Side-chain changes in an antibody Fv against monooxygenase ycnE

An arginine on a helix of the Bacillales monooxygenase ycnE, held between two acidic side chains of the antibody, was the most distinctive residue of the site studied here. Around it, helices and strands presented a mixture of charged and aliphatic side chains.

Target sequence: MEITITAILKAHPGKEEALQQALDAVIPPSRQEEGCLTYVLHESIDEPGTFVFYEKYRDEAALDAHINSDHYQAYRKQAETLLAVRDVYRLREI

Starting Fv: VH: QVQLVQSGAEVKKPGASVKVSCKASGYSFTSYGMHWVRQAPGQGLEWIGYIKPRNGNTYYNQKFKNRVTMTRDTSTSTAYMELSRLRSEDTAVYYCAREDGWNPLVREGFDIWGQGTTLTVSS VL: DIQMTQSPSSLSASVGDRVTITCKASQSLTKNYFSELNWYQQKPGKAPKLLIYAASRLQSGVPSRFSGSGSGTDFTLTISPVQAEDFATYYCQQSLNDSTTFGAGTKLELK

This is the structural model for those sequences.
Amino acid sequence: MEITITAILKAHPGKEEALQQALDAVIPPSRQEEGCLTYVLHESIDEPGTFVFYEKYRDEAALDAHINSDHYQAYRKQAETLLAVRDVYRLREI
Amino acid sequence: QVQLVQSGAEVKKPGASVKVSCKASGYSFTSYGMHWVRQAPGQGLEWIGYIKPRNGNTYYNQKFKNRVTMTRDTSTSTAYMELSRLRSEDTAVYYCAREDGWNPLVREGFDIWGQGTTLTVSS
Amino acid sequence: DIQMTQSPSSLSASVGDRVTITCKASQSLTKNYFSELNWYQQKPGKAPKLLIYAASRLQSGVPSRFSGSGSGTDFTLTISPVQAEDFATYYCQQSLNDSTTFGAGTKLELK
Repeated sequence: MEITITAILKAHPGKEEALQQALDAVIPPSRQEEGCLTYVLHESIDEPGTFVFYEKYRDEAALDAHINSDHYQAYRKQAETLLAVRDVYRLREI
Repeated sequence: QVQLVQSGAEVKKPGASVKVSCKASGYSFTSYGMHWVRQAPGQGLEWIGYIKPRNGNTYYNQKFKNRVTMTRDTSTSTAYMELSRLRSEDTAVYYCAREDGWNPLVREGFDIWGQGTTLTVSS
Repeated sequence: DIQMTQSPSSLSASVGDRVTITCKASQSLTKNYFSELNWYQQKPGKAPKLLIYAASRLQSGVPSRFSGSGSGTDFTLTISPVQAEDFATYYCQQSLNDSTTFGAGTKLELK
């Protein structure tokens, strides 16, 4: 079953540029994953510095492969100290 | 750099209450669940409950439900556990522990623990 | 509540040995694709340290001589080869739902 992810991300004050650099770096290798169907970063129009990933994966195994990838783990290490907000939703279409 | 620092040892009499604090640093406090676990002398680990720091929602082990209250202060990144109507069998080390909420597929266990707070309950 | 039974309660080993510790759950720990079972190491006077999550996944920074296996209700922690720093107490933990349960622990002692 296809898995949709929405991730809402906001940096600590003063860490916005570092966060955006980490987000930008993770995008190209994520899109190259065989099971990653969609991987798009958005910025909120009304709240600059609030970012939203919209992601789709072929199945749970594909999402698991993304989470355990070197590029994702590198991103996670960078982002863990930069993020004030990280809300992640695993979604199915209804 | 990521750490949980707990308040100091407590000595209490039966019937009293104790409130233990757990200050988080080096990570986004509201993004991870906070658990409390105790260990009586020479015994195993016993889970007490958890709080979601973002909204304050709690889930308690039924054994403690009528005696425990977990709270947090997001402005100071601090979690609290209050245990009331203390008994001698509540003598234990009390730990706070962060549960990783980063992975949406699988829970990644308690990856960061506080140093523990010793509670002694004696008459 | 899900009961967690560890065995043995203690065992002795020499440096270099291969040891196994088992953990049995009173019901299946499978949720979606994964088994919600973790392993911790604890030394006297210290907080527990996470070793393994999702039954078989090695936590970052944990040596590869630790491994986990099993699914459903039956799980095993393997240490091979045992090193001097591995003499400690080991706990399994189920994390299937909102409540969690630890096993009673297994003390690994120097023979």

All complexes were predicted, and every effect on binding was computed from them rather than measured. Numbering is sequential along each chain; antibody residues are labelled heavy or light, and all others belong to the target.

In the starting design, the first reference, target Arg76 formed salt bridges with heavy Asp100 and Glu108 of CDR-H3. From the same loop, heavy Trp102 lay against target Tyr72, Arg76, Glu80 and Arg86, among others. CDR-H1 and CDR-H2 reached a strand of the target, while the light chain met target Asp64.

For the first mutant, heavy Pro104 to Ser with light Asn32 to Trp, predicted binding became far worse. The CDR-H3 proline had rested on target Ile67 and Val88, and the CDR-L1 asparagine had grazed target Glu60 and Arg90. The mutant could not be placed reliably, so a looser loop and crowding by tryptophan remained only possible explanations.

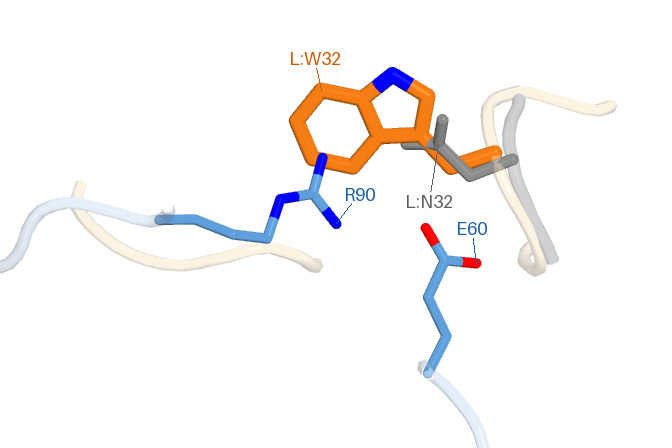
Light Asn32 to Trp, laid onto the earlier pose near target Glu60 and Arg90, with the old side chain gray, the new one orange and target residues blue. Throughout, dashed lines are the polar contacts of just the one model drawn; the text goes by what most predictions agree on, which may be fewer bonds.

The computed effect of heavy Gly26 to Tyr, Asp100 to Trp and Trp102 to Tyr was a large reduction in binding. The glycine had only skimmed target Glu80 and Thr81, but the other mutations removed a charge partner of target Arg76 and shrank a broadly packed ring. No dependable pose emerged to show which mattered most.

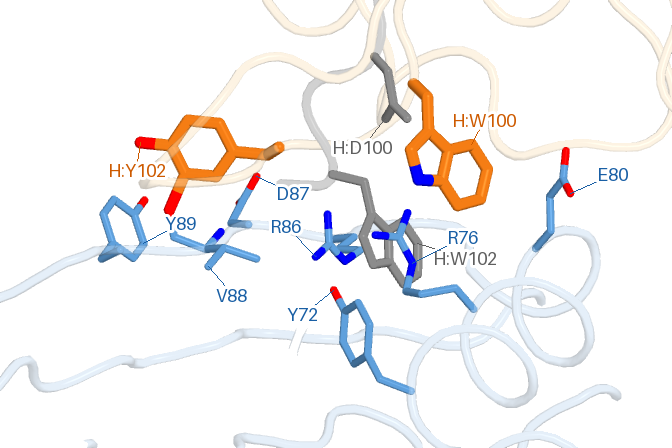
Heavy Trp102 to Tyr and Asp100 to Trp, with target Tyr72, Arg76, Glu80 and Arg86.

With heavy Ser28 to Trp, Asp100 to Phe and Glu108 to Tyr in place, the target was predicted to be engaged far worse than by the reference. The CDR-H1 serine had hydrogen-bonded to the backbone of target Leu83 and Ala84, and both acids had paired with target Arg76. The new pose was uncertain, but aromatic rings were probably poor substitutes for these polar groups.

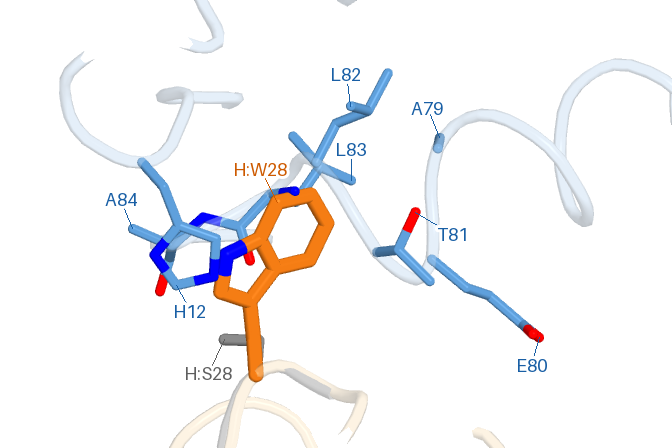
Heavy Ser28 to Trp, laid onto the earlier pose near target His12, Leu83 and Ala84.

When heavy Thr30 to Gly, heavy Gly101 to Asn and light Tyr33 to Ile were applied, modelled binding strengthened. In CDR-L1, the tyrosine had merely brushed target Glu60, whereas isoleucine packed against target Ala61. Neither new heavy residue kept a steady contact, which suggested, without proving, that the gain came from fitting a compact aliphatic group against the helix. All three mutations passed into the new reference.

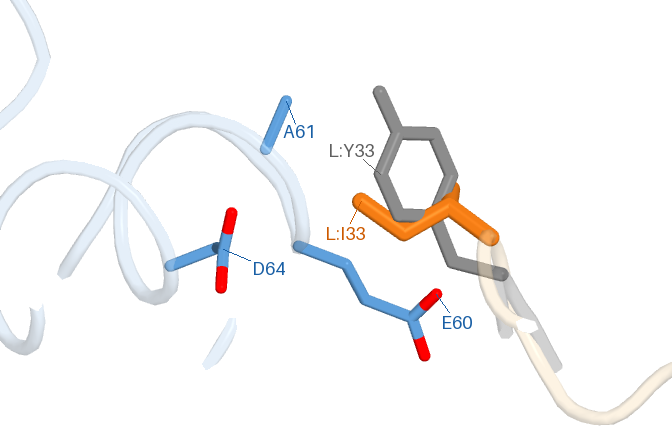
Light Tyr33 to Ile, with target Glu60, Ala61 and Asp64.

The model indicated that heavy Ser31 to Ile greatly strengthened the interface. This CDR-H1 serine had scarcely reached target Arg86; isoleucine lay against Leu83, Val85 and Arg86, probably burying nonpolar surface that serine left uncovered. Hydrogen bonds also appeared from heavy Ser28 to target His12 and from heavy Asn103 to target Asp64, although heavy Arg98 drew near the like-charged target Arg76. This mutant became the reference.

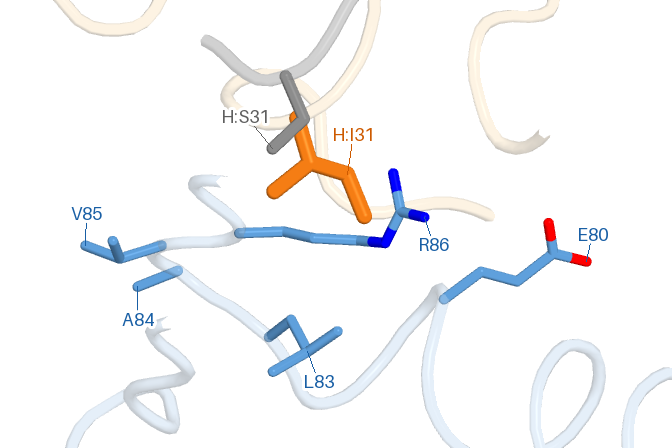
Heavy Ser31 to Ile, with target Leu83, Val85 and Arg86.

The mutant carrying heavy Gly30 to Thr and Gly33 to Tyr was expected to bind more avidly than the reference. The restored CDR-H1 threonine hydrogen-bonded to the backbone of target Ala84, where glycine had made no lasting contact. The tyrosine found no steady partner, though an indirect role remained possible. Heavy Trp102 gained a hydrogen bond to target Tyr72 while leaving target Leu83. Both mutations were carried forward.

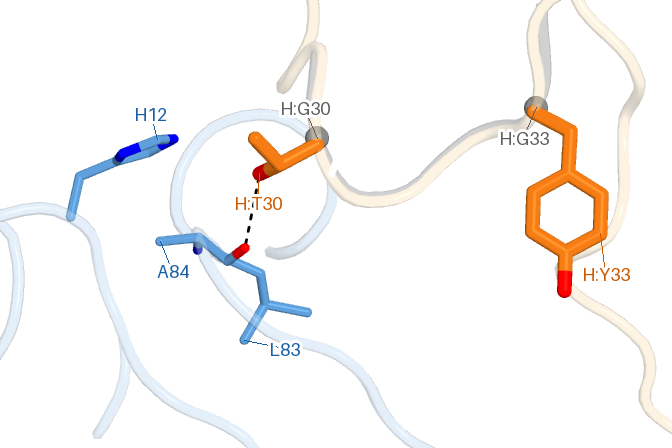
Heavy Gly30 to Thr and Gly33 to Tyr, with target His12, Leu83 and Ala84.

When it came to heavy Ser28 to Arg, predicted binding became far worse. Arginine kept the hydrogen bond to target His12 and added packing and a bond to the Thr81 backbone, but lost the serine's bonds to the backbone of Glu80 and Leu83. Heavy Ile31 also left target Arg86. The long side chain probably prevented CDR-H1 from seating closely.

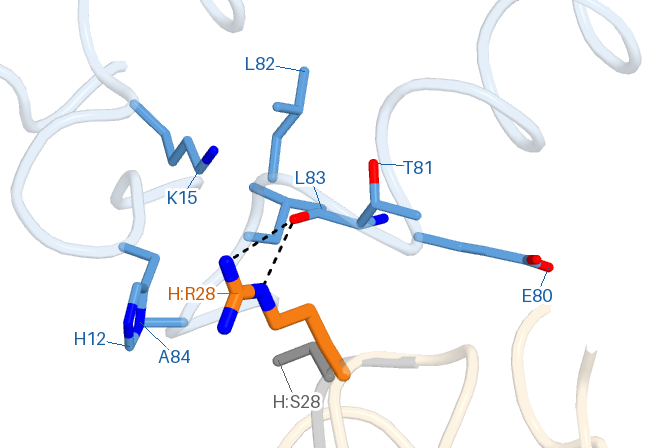
Heavy Ser28 to Arg, with target His12, Glu80, Thr81 and Leu83.

The effect of heavy Pro104 to Leu and Leu105 to Phe, judged against the reference, was a large reduction in computed binding. The proline had packed against target Ile67, Val88 and Arg90, with a backbone hydrogen bond to the last; its replacement retained only Val88. Phenylalanine kept target Leu63 and Arg90 but lost Glu60 and Asp64. This part of CDR-H3 apparently depended on shape more than hydrophobic bulk.

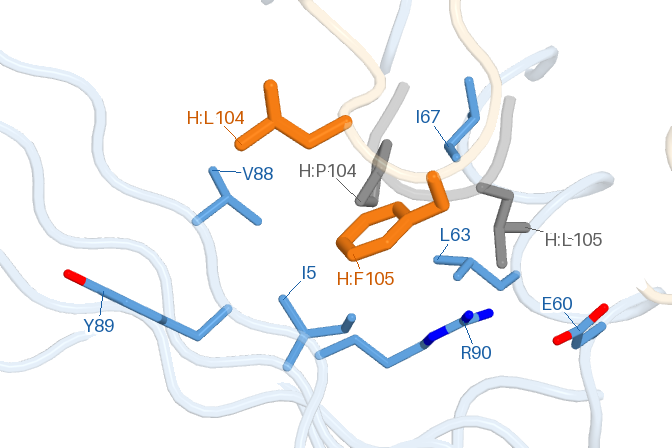
Heavy Leu105 to Phe and Pro104 to Leu, with target Leu63, Ile67, Val88 and Arg90.

With light Arg57 to His in place, the modelled Fv engaged the target less well than the reference did. The CDR-L2 arginine had formed a salt bridge with target Asp64, which histidine hardly reached. Being shorter and mostly uncharged, histidine presumably could not sustain the ion pair.

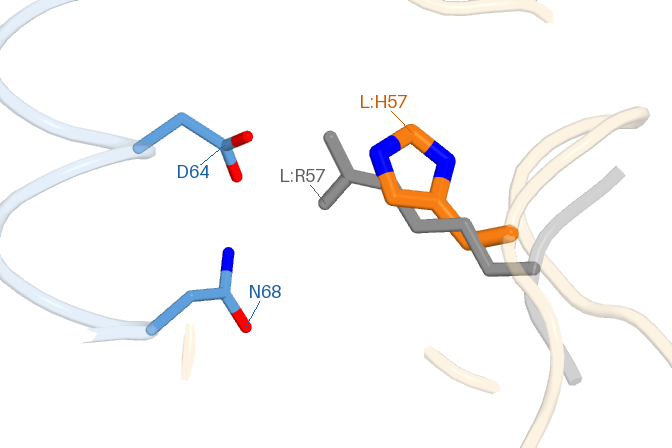
Light Arg57 to His, with target Asp64 and Asn68.

When heavy Gly26 to Gln, Ser28 to Pro and Asp100 to Tyr were applied, predicted binding weakened sharply. Glutamine made no stable contact. Proline, lacking both a hydroxyl and a backbone NH, replaced the serine's hydrogen bonds with packing against target Glu80. Tyrosine rested on target Arg76 in place of a salt bridge, and heavy Tyr32 lost its bonds to target Arg76 and Glu80. These polar losses probably outweighed a renewed bridge from heavy Glu108 to target Arg76.

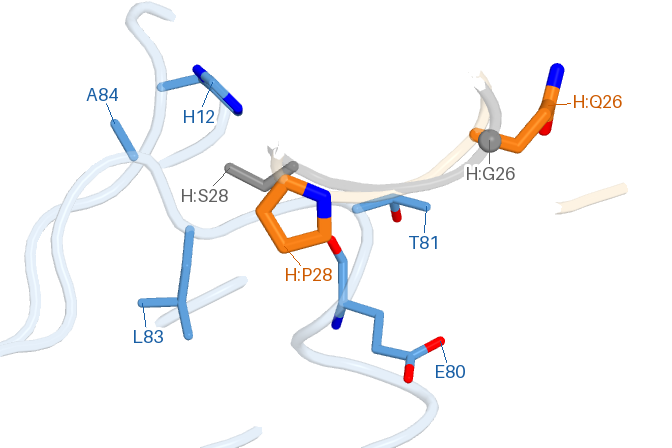
Heavy Ser28 to Pro and Gly26 to Gln, with target His12, Glu80, Thr81 and Leu83.

According to the model, heavy Gly26 to Ser, Asp100 to Trp and Asn101 to Gln weakened the interface. The serine and glutamine were as marginal as their predecessors. Tryptophan exchanged the salt bridge with target Arg76 for packing, and although heavy Glu108 again paired with that arginine, heavy Ile31 lost target Val85 and Arg86. The large ring may have disturbed neighbouring CDR-H1.

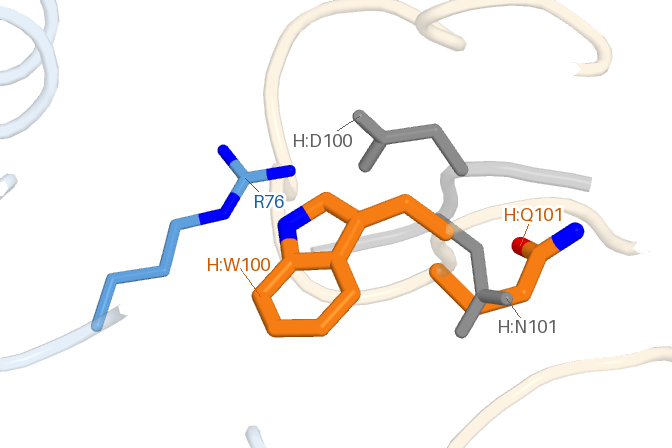
Heavy Asp100 to Trp and Asn101 to Gln, with target Arg76.

The mutant combining heavy Ile31 to Arg with light Arg57 to His was expected to bind far less avidly than the reference. The pose shifted, the new arginine kept none of the isoleucine's packing, and the salt bridge to target Asp64 vanished. Since the histidine alone had cost less, a positive charge on the nonpolar patch beside target Arg86 probably added to the loss.

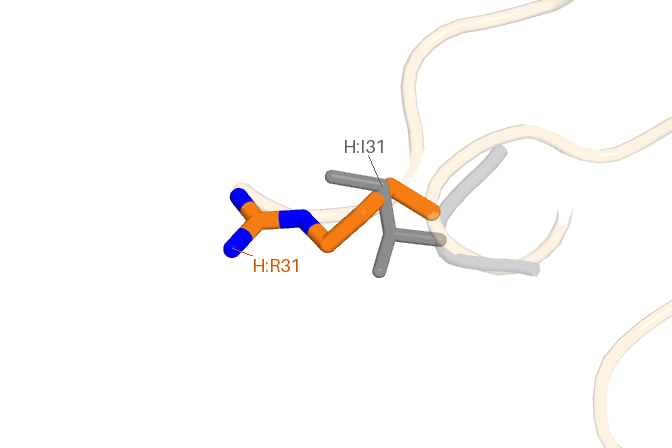
Heavy Ile31 to Arg, with the old binder laid onto the new pose and no target residue within drawing distance.

As for heavy Arg54 to Ser, heavy Val106 to Phe and light Glu36 to Tyr, computed binding became worse. The CDR-H2 arginine had lain on target Val85 and paired with target Asp87, and serine did neither. Phenylalanine only grazed target Asp64, and tyrosine made no steady contact. The missing arginine was the likeliest cause, although CDR-L1 contacts also rearranged.

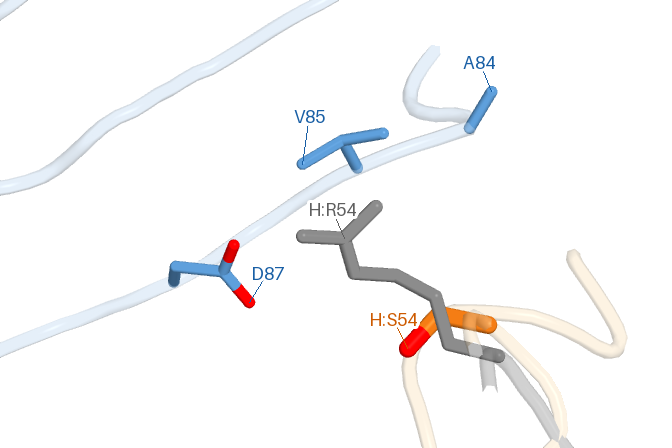
Heavy Arg54 to Ser, with target Ala84, Val85 and Asp87.

The predicted effect of heavy Ile31 to Tyr and light Ile33 to Leu was a large reduction in binding. Tyrosine retained target Leu83 and Arg86 but lost Glu80 and Val85, while heavy Ser28 and Thr30 each gave up a bond to the target backbone. Leucine still packed against target Glu60 and Ala61, without the backbone hydrogen bond to Glu60. The ring plausibly unseated CDR-H1, but neither mutation was tested alone.

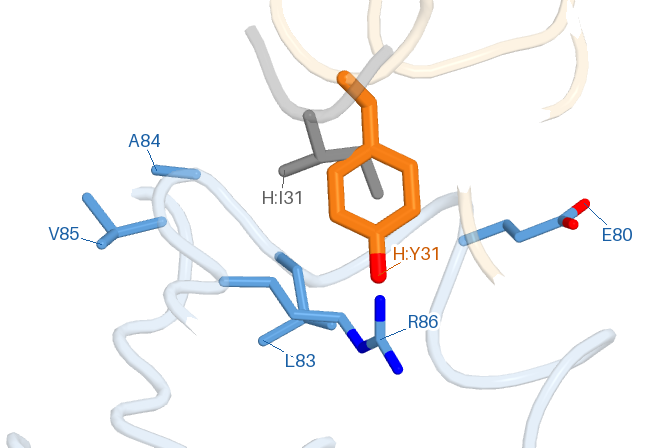
Heavy Ile31 to Tyr, with target Glu80, Leu83, Val85 and Arg86.

With heavy Glu108 to Asp, light Phe34 to Tyr and light Arg57 to His in place, modelled engagement was worse than in the reference. Neither acid at heavy position 108 held a steady contact. The CDR-L1 tyrosine added a hydrogen bond to target Asp64, but the arginine's salt bridge disappeared, and heavy Pro104 and Leu105 lost contacts. The neutral hydroxyl apparently could not make up for these losses.

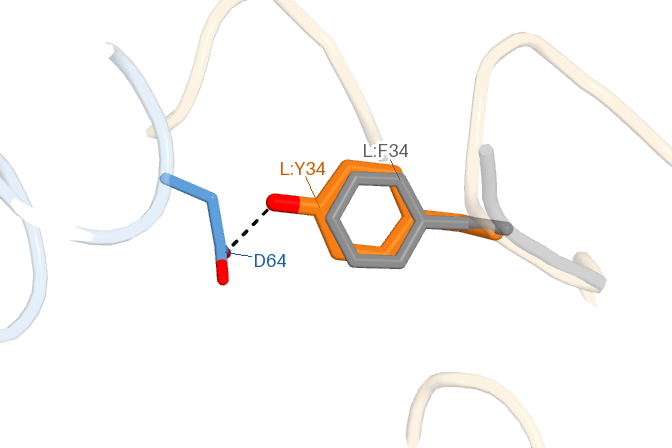
Light Phe34 to Tyr, with target Asp64.

When heavy Leu105 to Tyr and light Ile33 to Arg were applied, predicted binding weakened. Tyrosine, like phenylalanine earlier, kept target Leu63 and Arg90 but lost Glu60 and Asp64. Arginine gained a salt bridge with target Glu60 while giving up the backbone hydrogen bond to it and the packing against Ala61. Poorer fit along the helix seemed to outweigh the new ion pair.

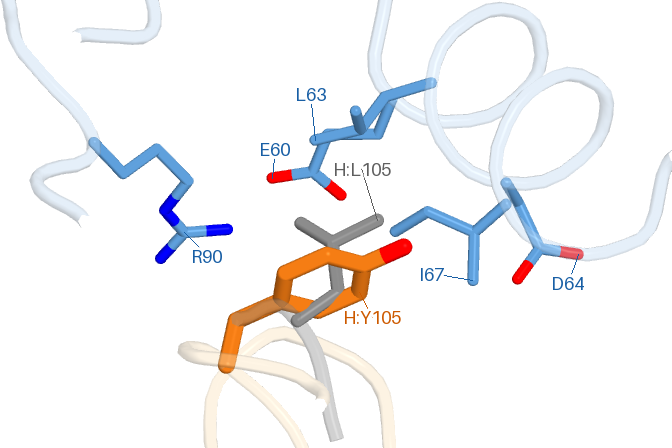
Heavy Leu105 to Tyr, with target Glu60, Leu63, Asp64 and Arg90.

The best design overall was therefore the sixth mutant, which differed from the start by heavy Ser31 to Ile, Gly33 to Tyr and Gly101 to Asn, and by light Tyr33 to Ile. Its predicted binding was far better than that of the start, and its interface was modelled with confidence.

Final Fv: VH: QVQLVQSGAEVKKPGASVKVSCKASGYSFTIYYMHWVRQAPGQGLEWIGYIKPRNGNTYYNQKFKNRVTMTRDTSTSTAYMELSRLRSEDTAVYYCAREDNWNPLVREGFDIWGQGTTLTVSS VL: DIQMTQSPSSLSASVGDRVTITCKASQSLTKNIFSELNWYQQKPGKAPKLLIYAASRLQSGVPSRFSGSGSGTDFTLTISPVQAEDFATYYCQQSLNDSTTFGAGTKLELK

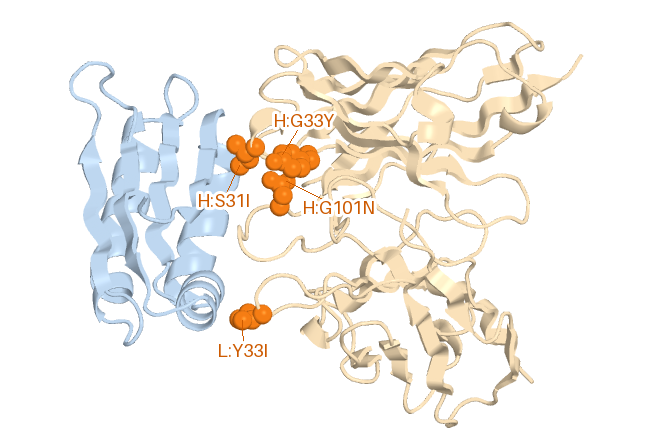
The whole final complex, with the target pale blue, the binder pale orange and side chains that differ from the start as orange spheres.

The predictions favored a closely seated CDR-H1, with a branched aliphatic side chain at heavy position 31 against target Leu83, Val85 and Arg86, a small serine at heavy 28, and threonine at heavy 30 bonding to the target backbone. They also favored complementary charges: light Arg57 for target Asp64 and, on the evidence of combined mutants, heavy Asp100 for target Arg76 and heavy Arg54 for target Asp87. Heavy Trp102, Pro104 and Leu105 supplied the central packing in the preferred model, with light Ile33 and Phe34 along the adjoining helix.

The predictions argued most directly against arginine at heavy 28 and histidine at light 57. In combination with other mutations, they also disfavored arginine or tyrosine at heavy 31, aromatic rings at heavy 100 or 105, and replacement of heavy Trp102 or Pro104. Added bulk was generally a poor exchange for an existing salt bridge or a hydrogen bond to the target backbone.